Client: What surface does this minibinder cover? The target is a nuclear transport factor 2 family protein from Variovorax.

Target sequence: MEQQTSDMACSRDAYEGVFALVDVYFQSIYTGNAEALRSTFDPKCRLFADVDGSRYEKSVDEYVQGVANRKSPRGLGEPFRMQAIGVEVLGAIALVRTRQLMLGFDYRDYLTLVRRDGQWLIASKTFVNVASAESSASPAR

Starting binder: MKKKSVKKIIKLVRKVVKREEDNPDVADAIEQLYEVLDELEEVVDESDDDDDEEDQEEIRNLLITIYFILRRSKDNPAFQAAAQAVMDVLFQ

Predicted structure:
């Protein structure tokens, strides 16, 4: 007869926390707010991508500095075109897939999140520009 | 999720979008919502079985996308109410 109302509320609260983090992540990229963007990452997070056929690996500091050093999508007058397209929460970890149409690119992110001290943080980011991935790599299919 | 519940939420969100379609503060969100609602309705209409895990995952993710678009308009009460209704379906 035990109703697990607290488990249901905790699950919904966890999703709301993830959604709030992803909101800050998107808005920070859209506006070019490097300090807000930094706050969404675990400081030890590594970023991996395949960009135009070149693989790279960056620290959070390197990534957010790059964001600060280029014109933001908002600064260029672009519409906001960023969405989560997949979200899974399991206890204190989460997976988020995103799509960001910005700066002439179609970015897809795979984000892993951890919850630490009541705060969700991005623990890893891998991403690709879809058009660049298709043009610079011939899939072995 | 039950196909009936998803169809009801699609109708609710379409009504909200229609009522707000002349509001310039949410014009971009409305354009995106029409696109995602069309995609969601197509998946739901093509789904023969509520137990198909791939269809259910896609429906869930499309509802999450709709939720994100609606919640961005923090000062629009109709969109915030619709966002809450979408969350209720996701966690029913």
């Amino acid at each position: 007869m035990e109703q697990q109302t607290s488990d249901m509320a905790c699950s919904r609260d966890a999703y709301e926390g993830v959604f709030a983090l992803v909101d800050v992540y998107f808005q920070s990229i859209y506006t070019g707010n490097a300090e807000a963007l930094r706050s969404t990452f675990d400081p030890k997070c590594r970023l991996f991508a395949d960009v135009d056929g070149s693989r790279y690996e960056k620290s959070v500091d390197e990534y957010v500095q790059g964001v600060a050093n280029r014109k933001s999508p908002r600064g260029l007058g672009e519409p906001f075109r960023m969405q989560a397209i997949g979200v899974e929460v399991l206890g204190a970890i989460a997976l988020v897939r995103t799509r960001q149409l910005m700066l002439g690119f179609d970015y897809r992110d795979y984000l892993t999140l951890v919850r630490r001290d009541g705060q969700w943080l991005i623990a890893s980011k891998t991403f690709v520009n879809v058009a660049s991935a298709e043009s610079s790599a011939s899939p072995a299919r | 999720m039950k196909k009936k519940s998803v169809k009801k939420i699609i109708k609710l969100v379409r009504k909200v979008v229609k009522r707000e379609e002349d509001n310039p503060d949410v014009a971009d969100a409305i354009e995106q919502l029409y696109e995602v609602l069309d995609e969601l309705e197509e998946v739901v209409d093509e789904s023969d079985d509520d137990d198909d895990e791939e269809d259910q995952e896609e429906i869930r993710n499309l509802l999450i996308t709709i939720y994100f678009i609606l919640r961005r308009s923090k000062d629009n009460p109709a969109f915030q109410a619709a966002a809450q209704a979408v969350m209720d379906v996701l966690f029913q």

Consultant: It covers a helical face, the neighbouring strand and a loop, where hydrophobic side chains lie among charged ones. All structures and outcomes here are computed, not measured. I mark the target's residues as such; the rest are the binder's. Each trial alters the incumbent, the best design so far.

Client: Is lysine in place of Phe68 an upgrade or a downgrade?

Consultant: A large predicted downgrade. The ring, on helix 3, rests against target Phe19, Val22 and Ala84. The variant cannot be placed reliably, but burying a charge in that hydrophobic patch is probably costly.

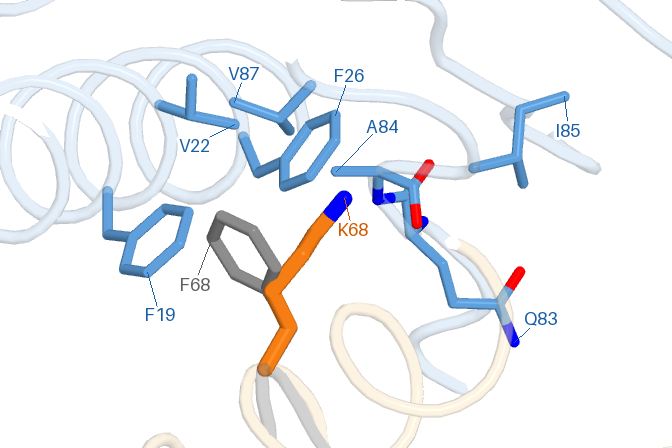
Lysine (orange) in place of Phe68 (gray), overlaid on the earlier pose, with target Phe19, Val22 and Ala84 (blue). These views use one predicted model apiece and draw its polar contacts as dashes; only those that persist from model to model count as bonds in the text.

Client: What affinity change comes with methionine in place of Asp28 and glutamate in place of Arg60?

Consultant: An expected decrease. Position 28 trades its salt bridge with target Arg81 for packing against target Pro79 and Arg81. Glu60 loses arginine's hydrogen bonds to target Tyr15 and the target Val87 backbone. Either substitution could be responsible.

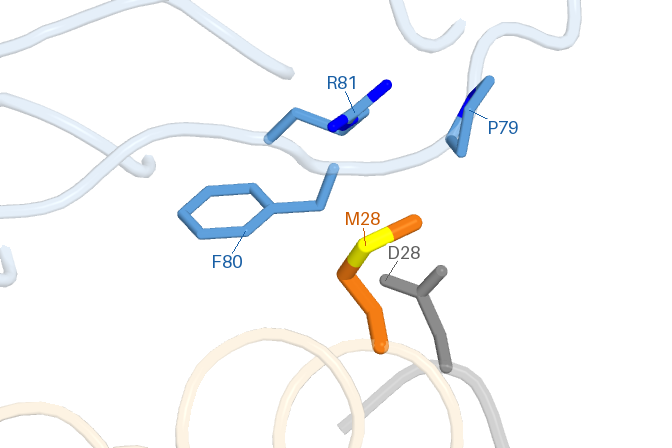
Methionine in place of Asp28, with target Pro79, Phe80 and Arg81.

Client: If built, would leucine in place of Thr65 beat the incumbent?

Consultant: Probably not; it is predicted to fall short. Both residues touch target Gln83, but leucine has no hydroxyl, and the hydrogen bond to the target Ala84 backbone disappears, plausibly explaining the decline.

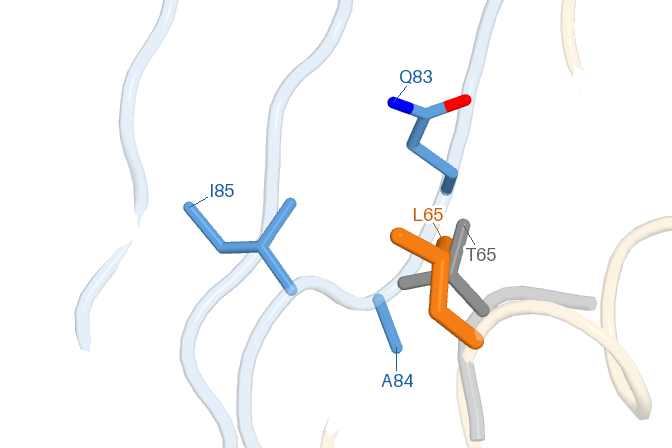
Leucine in place of Thr65, with target Gln83 and Ala84.

Client: Does methionine in place of Arg60 strengthen or weaken binding?

Consultant: It is predicted to strengthen it, and is carried forward. Methionine still lies against target Tyr15, without arginine's hydrogen bonds, while Phe68 gains target Phe26 and Gln83. A flexible, uncharged chain may suit this aromatic neighbour better.

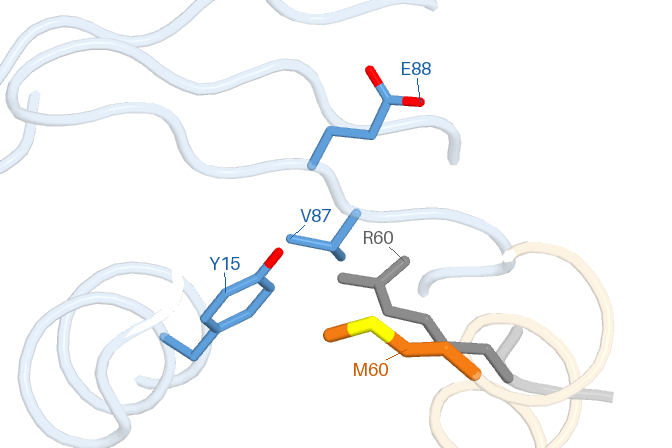
Methionine in place of Arg60, with target Tyr15 and Val87.

Client: Upgrade or downgrade: histidine in place of Asn61, with leucine in place of Ile69?

Consultant: A large modelled downgrade. Asn61's hydrogen bond to the target Val87 backbone goes, as does its fit against target Gly86, and Leu69 only grazes target Gln83. The hold on the strand seems to loosen, through either substitution or both.

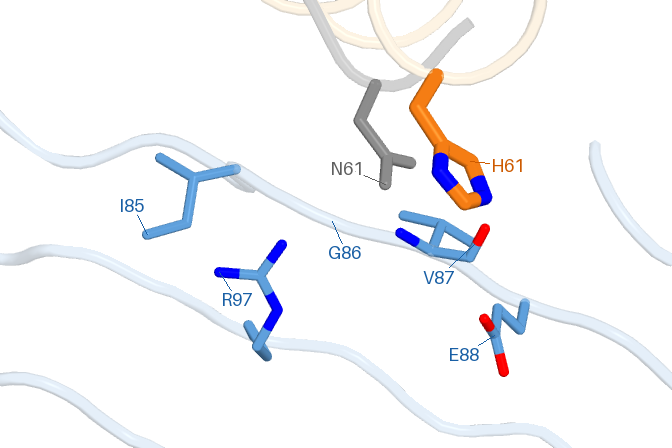
Histidine in place of Asn61, with target Gly86, Val87 and Glu88.

Client: How should affinity change with tyrosine in place of Phe91?

Consultant: A large decrease is expected. On helix 4, either ring lies against target Arg12 and Tyr15, although Asn61 loses its hydrogen bond in the variant. The local contacts don't explain why one hydroxyl costs so much.

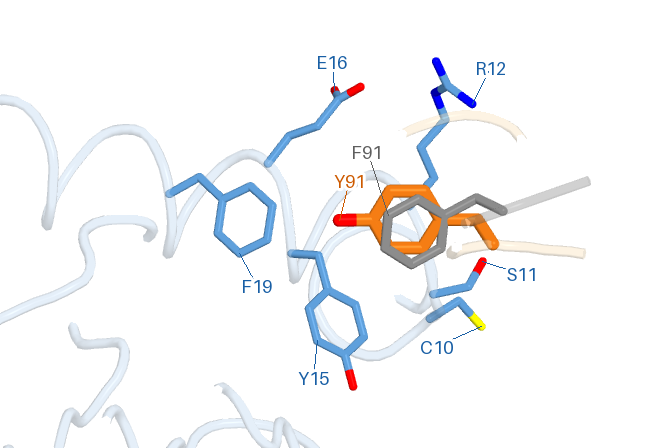
Tyrosine in place of Phe91, with target Arg12 and Tyr15.

Client: Would methionine in place of Phe91 outdo the incumbent?

Consultant: It is predicted to fall far short. Methionine reaches target Tyr15 but not target Arg12, and both Met60's packing and Asn61's hydrogen bond vanish. Perhaps it cannot replace the ring's flat face.

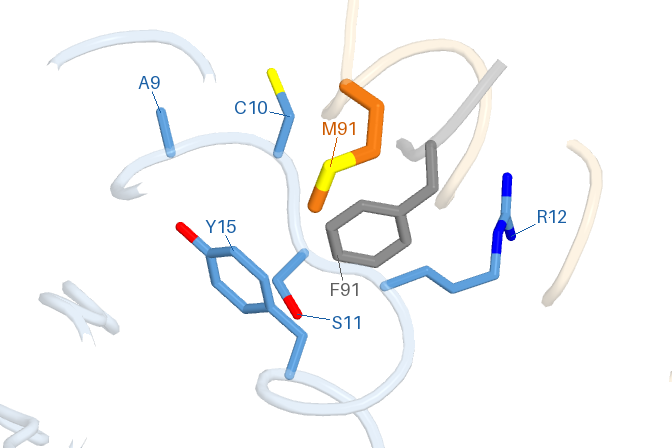
Methionine in place of Phe91, with target Arg12 and Tyr15.

Client: Is binding stronger or weaker with leucine in place of Ile64 and methionine in place of Phe68?

Consultant: Weaker, by prediction. Both still meet target Phe19, but position 64 exchanges target Val87 for target Tyr15, and position 68 loses target Phe26, Gln83 and Ala84. The central fit may suffer, though the two effects cannot be separated.

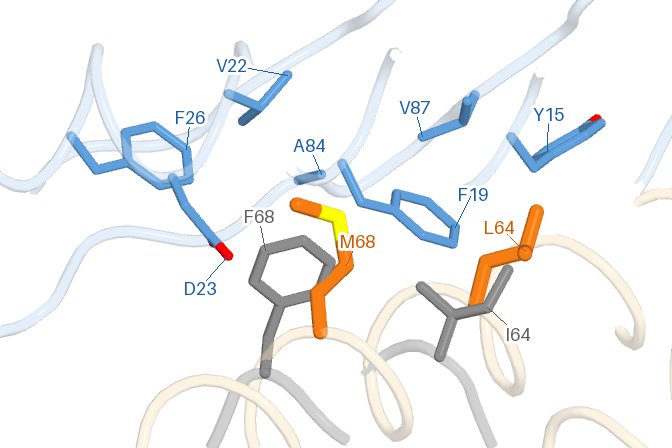
Leucine in place of Ile64 and methionine in place of Phe68, with target Tyr15, Phe19 and Val87.

Client: Is aspartate in place of Phe91 a step up or down?

Consultant: A long step down in predicted binding. It forms a salt bridge with target Arg12 but abandons target Tyr15, as does Met60, and Asn61's hydrogen bond goes again. Charge pairing apparently cannot make up for phenylalanine's particular fit.

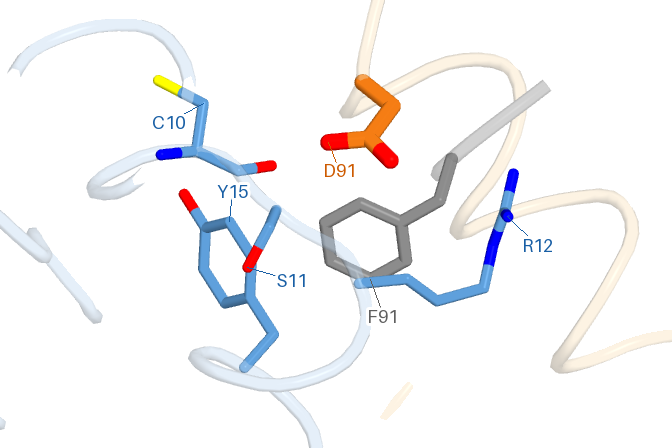
Aspartate in place of Phe91, with target Arg12 and Tyr15.

Client: What happens to affinity with phenylalanine in place of Arg71?

Consultant: A computed decrease. The salt bridge with target Asp23 gives way to contact with target Ala20, whose small side chain probably offers little compensation.

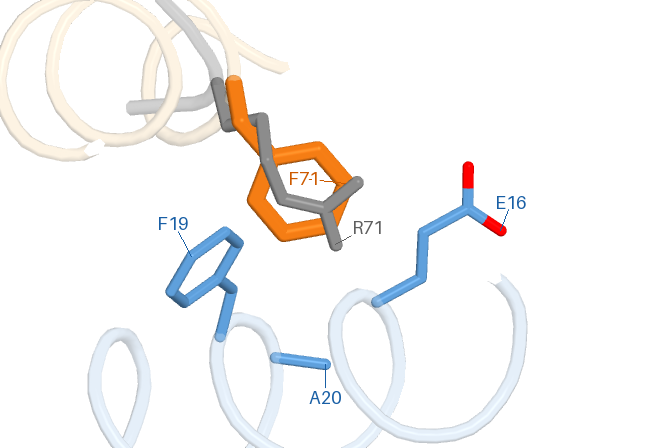
Phenylalanine in place of Arg71, the old binder overlaid on the new pose, with target Phe19 and Ala20.

Client: Would a variant with leucine in place of Phe68 beat the incumbent?

Consultant: Most likely yes, the predictions say, so it takes over. Leucine keeps only target Phe19, while Asp28 on helix 2 settles against target Pro79 and Phe80, hydrogen bonding to the latter's backbone. A compact, branched hydrophobe may let the binder seat better.

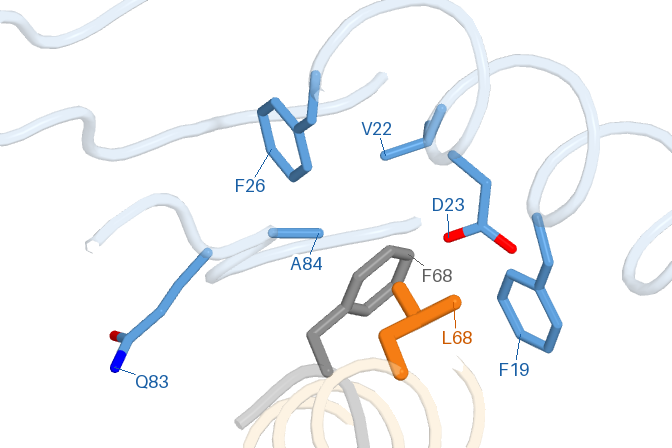
Leucine in place of Phe68, with target Phe19, Val22 and Phe26.

Client: Does tryptophan in place of Glu57 tighten or loosen binding?

Consultant: It is predicted to loosen it greatly. It removes a negative charge near target Glu88, yet only brushes target Glu88 and Arg97, and Asp28 loses its new loop contacts. The bulky ring may disturb the seating.

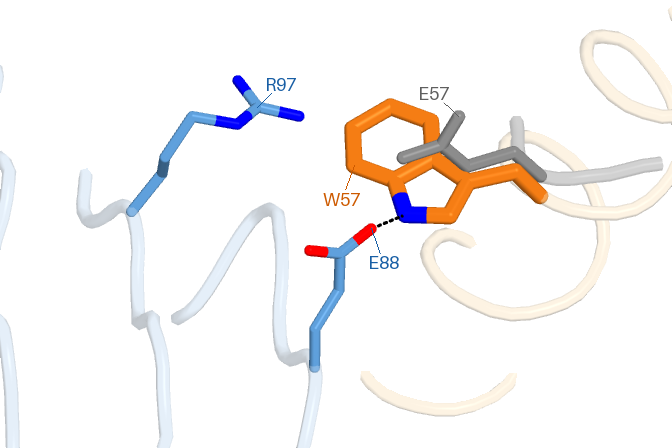
Tryptophan in place of Glu57, with target Glu88 and Arg97.

Client: Is phenylalanine in place of Leu68, plus valine in place of Ile69, an upgrade or a downgrade?

Consultant: A predicted downgrade. The ring regains its broad contacts and Val69 meets target Gln83, but Asp28 releases target Phe80 and Glu31 loses its salt bridge with target Arg81. This fits the earlier preference for leucine, though valine may contribute.

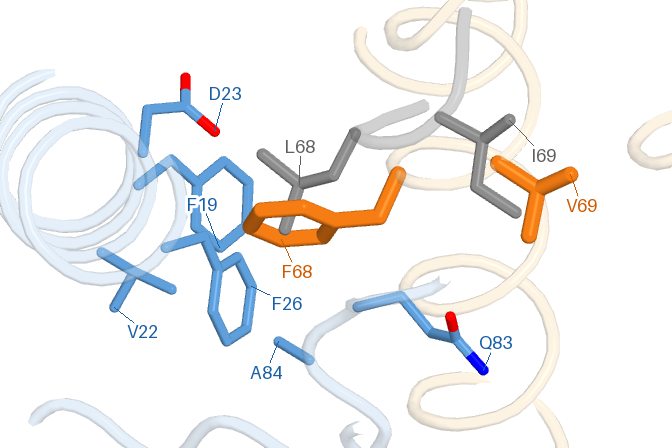
Phenylalanine in place of Leu68 and valine in place of Ile69, with target Phe19 and Gln83.

Client: What is the expected affinity change for arginine in place of Glu57 and leucine in place of Met87?

Consultant: An expected increase, and both are kept. Arg57 hardly reaches target Glu88 but ends the like-charge pairing. Leu87 retains target Arg12 while giving up target Glu16 and Phe19. Reduced repulsion is plausible, but neither substitution is tested alone.

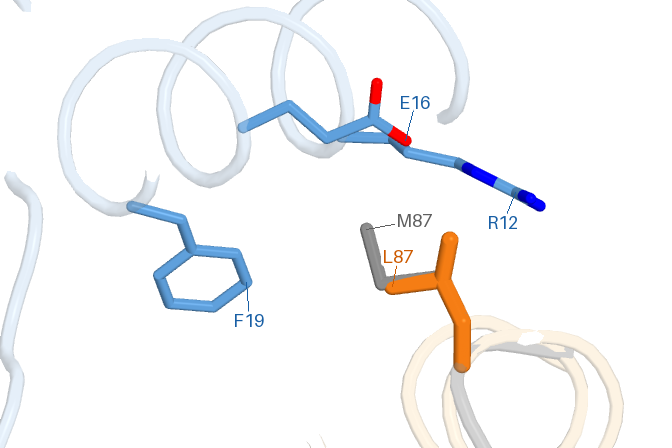
Leucine in place of Met87, with target Arg12, Glu16 and Phe19.

Client: Would glutamine in place of Glu41 outperform the incumbent?

Consultant: Probably not; they are predicted to be about even, so Glu41 stays. Neither residue makes lasting contact with the target from this spot on helix 2.

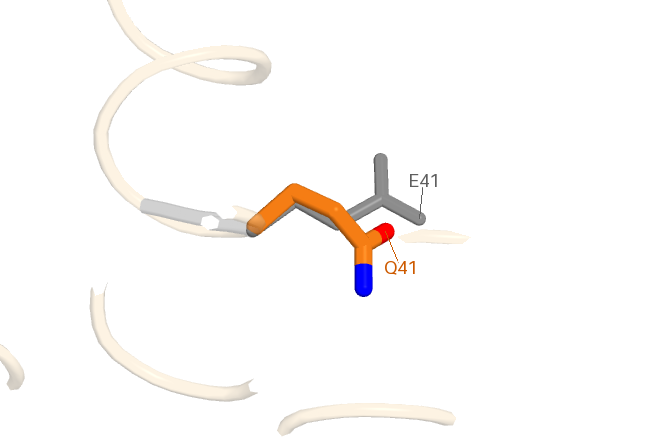
Glutamine in place of Glu41, with no target residue near enough to draw.

Client: Do lysine in place of Glu35 and glutamate in place of Arg71 strengthen or weaken binding?

Consultant: Together they are predicted to weaken it sharply. Position 35 loses its salt bridge with target Arg81, and position 71 now faces target Asp23 with a like charge. Both reversals probably work against the target's charge pattern.

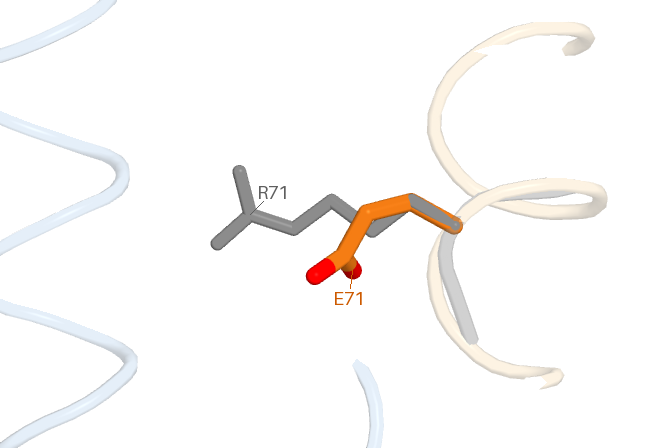
Glutamate in place of Arg71, the old binder overlaid on the new pose, with no target residue near enough to draw.

Client: Upgrade or downgrade: lysine in place of Asp28, with phenylalanine in place of Arg71?

Consultant: A large computed downgrade. Lys28 leaves target Pro79 and Phe80, while Phe71 touches target Ala20 and Asp23 without a salt bridge. The binder shifts, and Glu31 and Gln32 lose target Arg81, suggesting a disrupted hold on the loop.

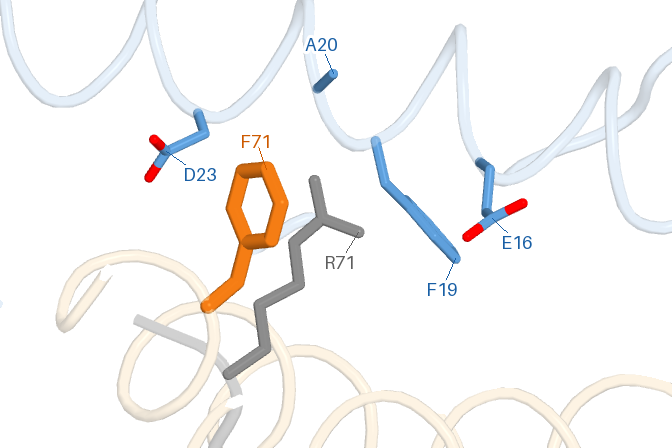
Phenylalanine in place of Arg71, with target Ala20 and Asp23.

Client: How does affinity respond to tyrosine in place of Arg57 and asparagine in place of Asp88?

Consultant: With a predicted decrease. Tyr57 packs against and hydrogen bonds to target Glu88, but neutral Asn88 forfeits the salt bridge with target Arg12. That loss may outweigh the gain.

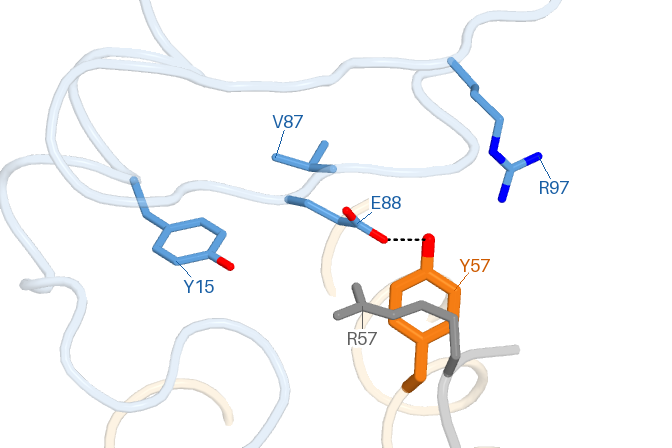
Tyrosine in place of Arg57, with target Glu88 and Arg97.

Client: Which design comes out best overall?

Consultant: The one carrying Arg57, Met60, Leu68 and Leu87, predicted to bind far better than the start, with a confidently modelled interface.

Final binder: MKKKSVKKIIKLVRKVVKREEDNPDVADAIEQLYEVLDELEEVVDESDDDDDEEDQREIMNLLITIYLILRRSKDNPAFQAAAQAVLDVLFQ

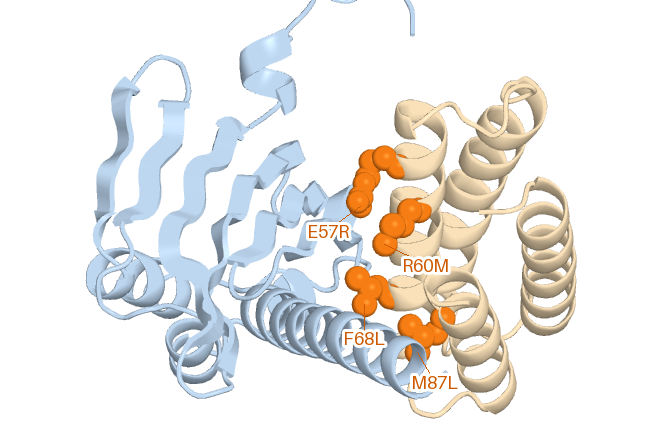
The final complex, target pale blue and binder pale orange, with side chains that differ from the start as orange spheres.

Client: So what does this target want from a binder?

Consultant: The predictions favor a hydrophobic centre: Ile64, Tyr67 and Leu68 around target Phe19, with Met60 and Phe91 against target Tyr15. Fit seems to matter more than breadth of contact, since leucine beats phenylalanine at 68, whereas phenylalanine far surpasses every replacement tried at 91.

Around that centre, they favor small polar side chains, Asn61 and Thr65, bonding to the target strand's backbone, with Asp28 and Gln32 doing likewise at target Phe80. Opposite charges complete the rim: Glu31 and Glu35 for target Arg81, Arg71 for target Asp23, and Asp88 for target Arg12. Arg57 and Leu87 are supported only as a pair.

They argue against lysine at 68, tryptophan at 57, reversing the rim's paired charges, and trading the polar bonds at 65 or 71 for hydrophobic bulk.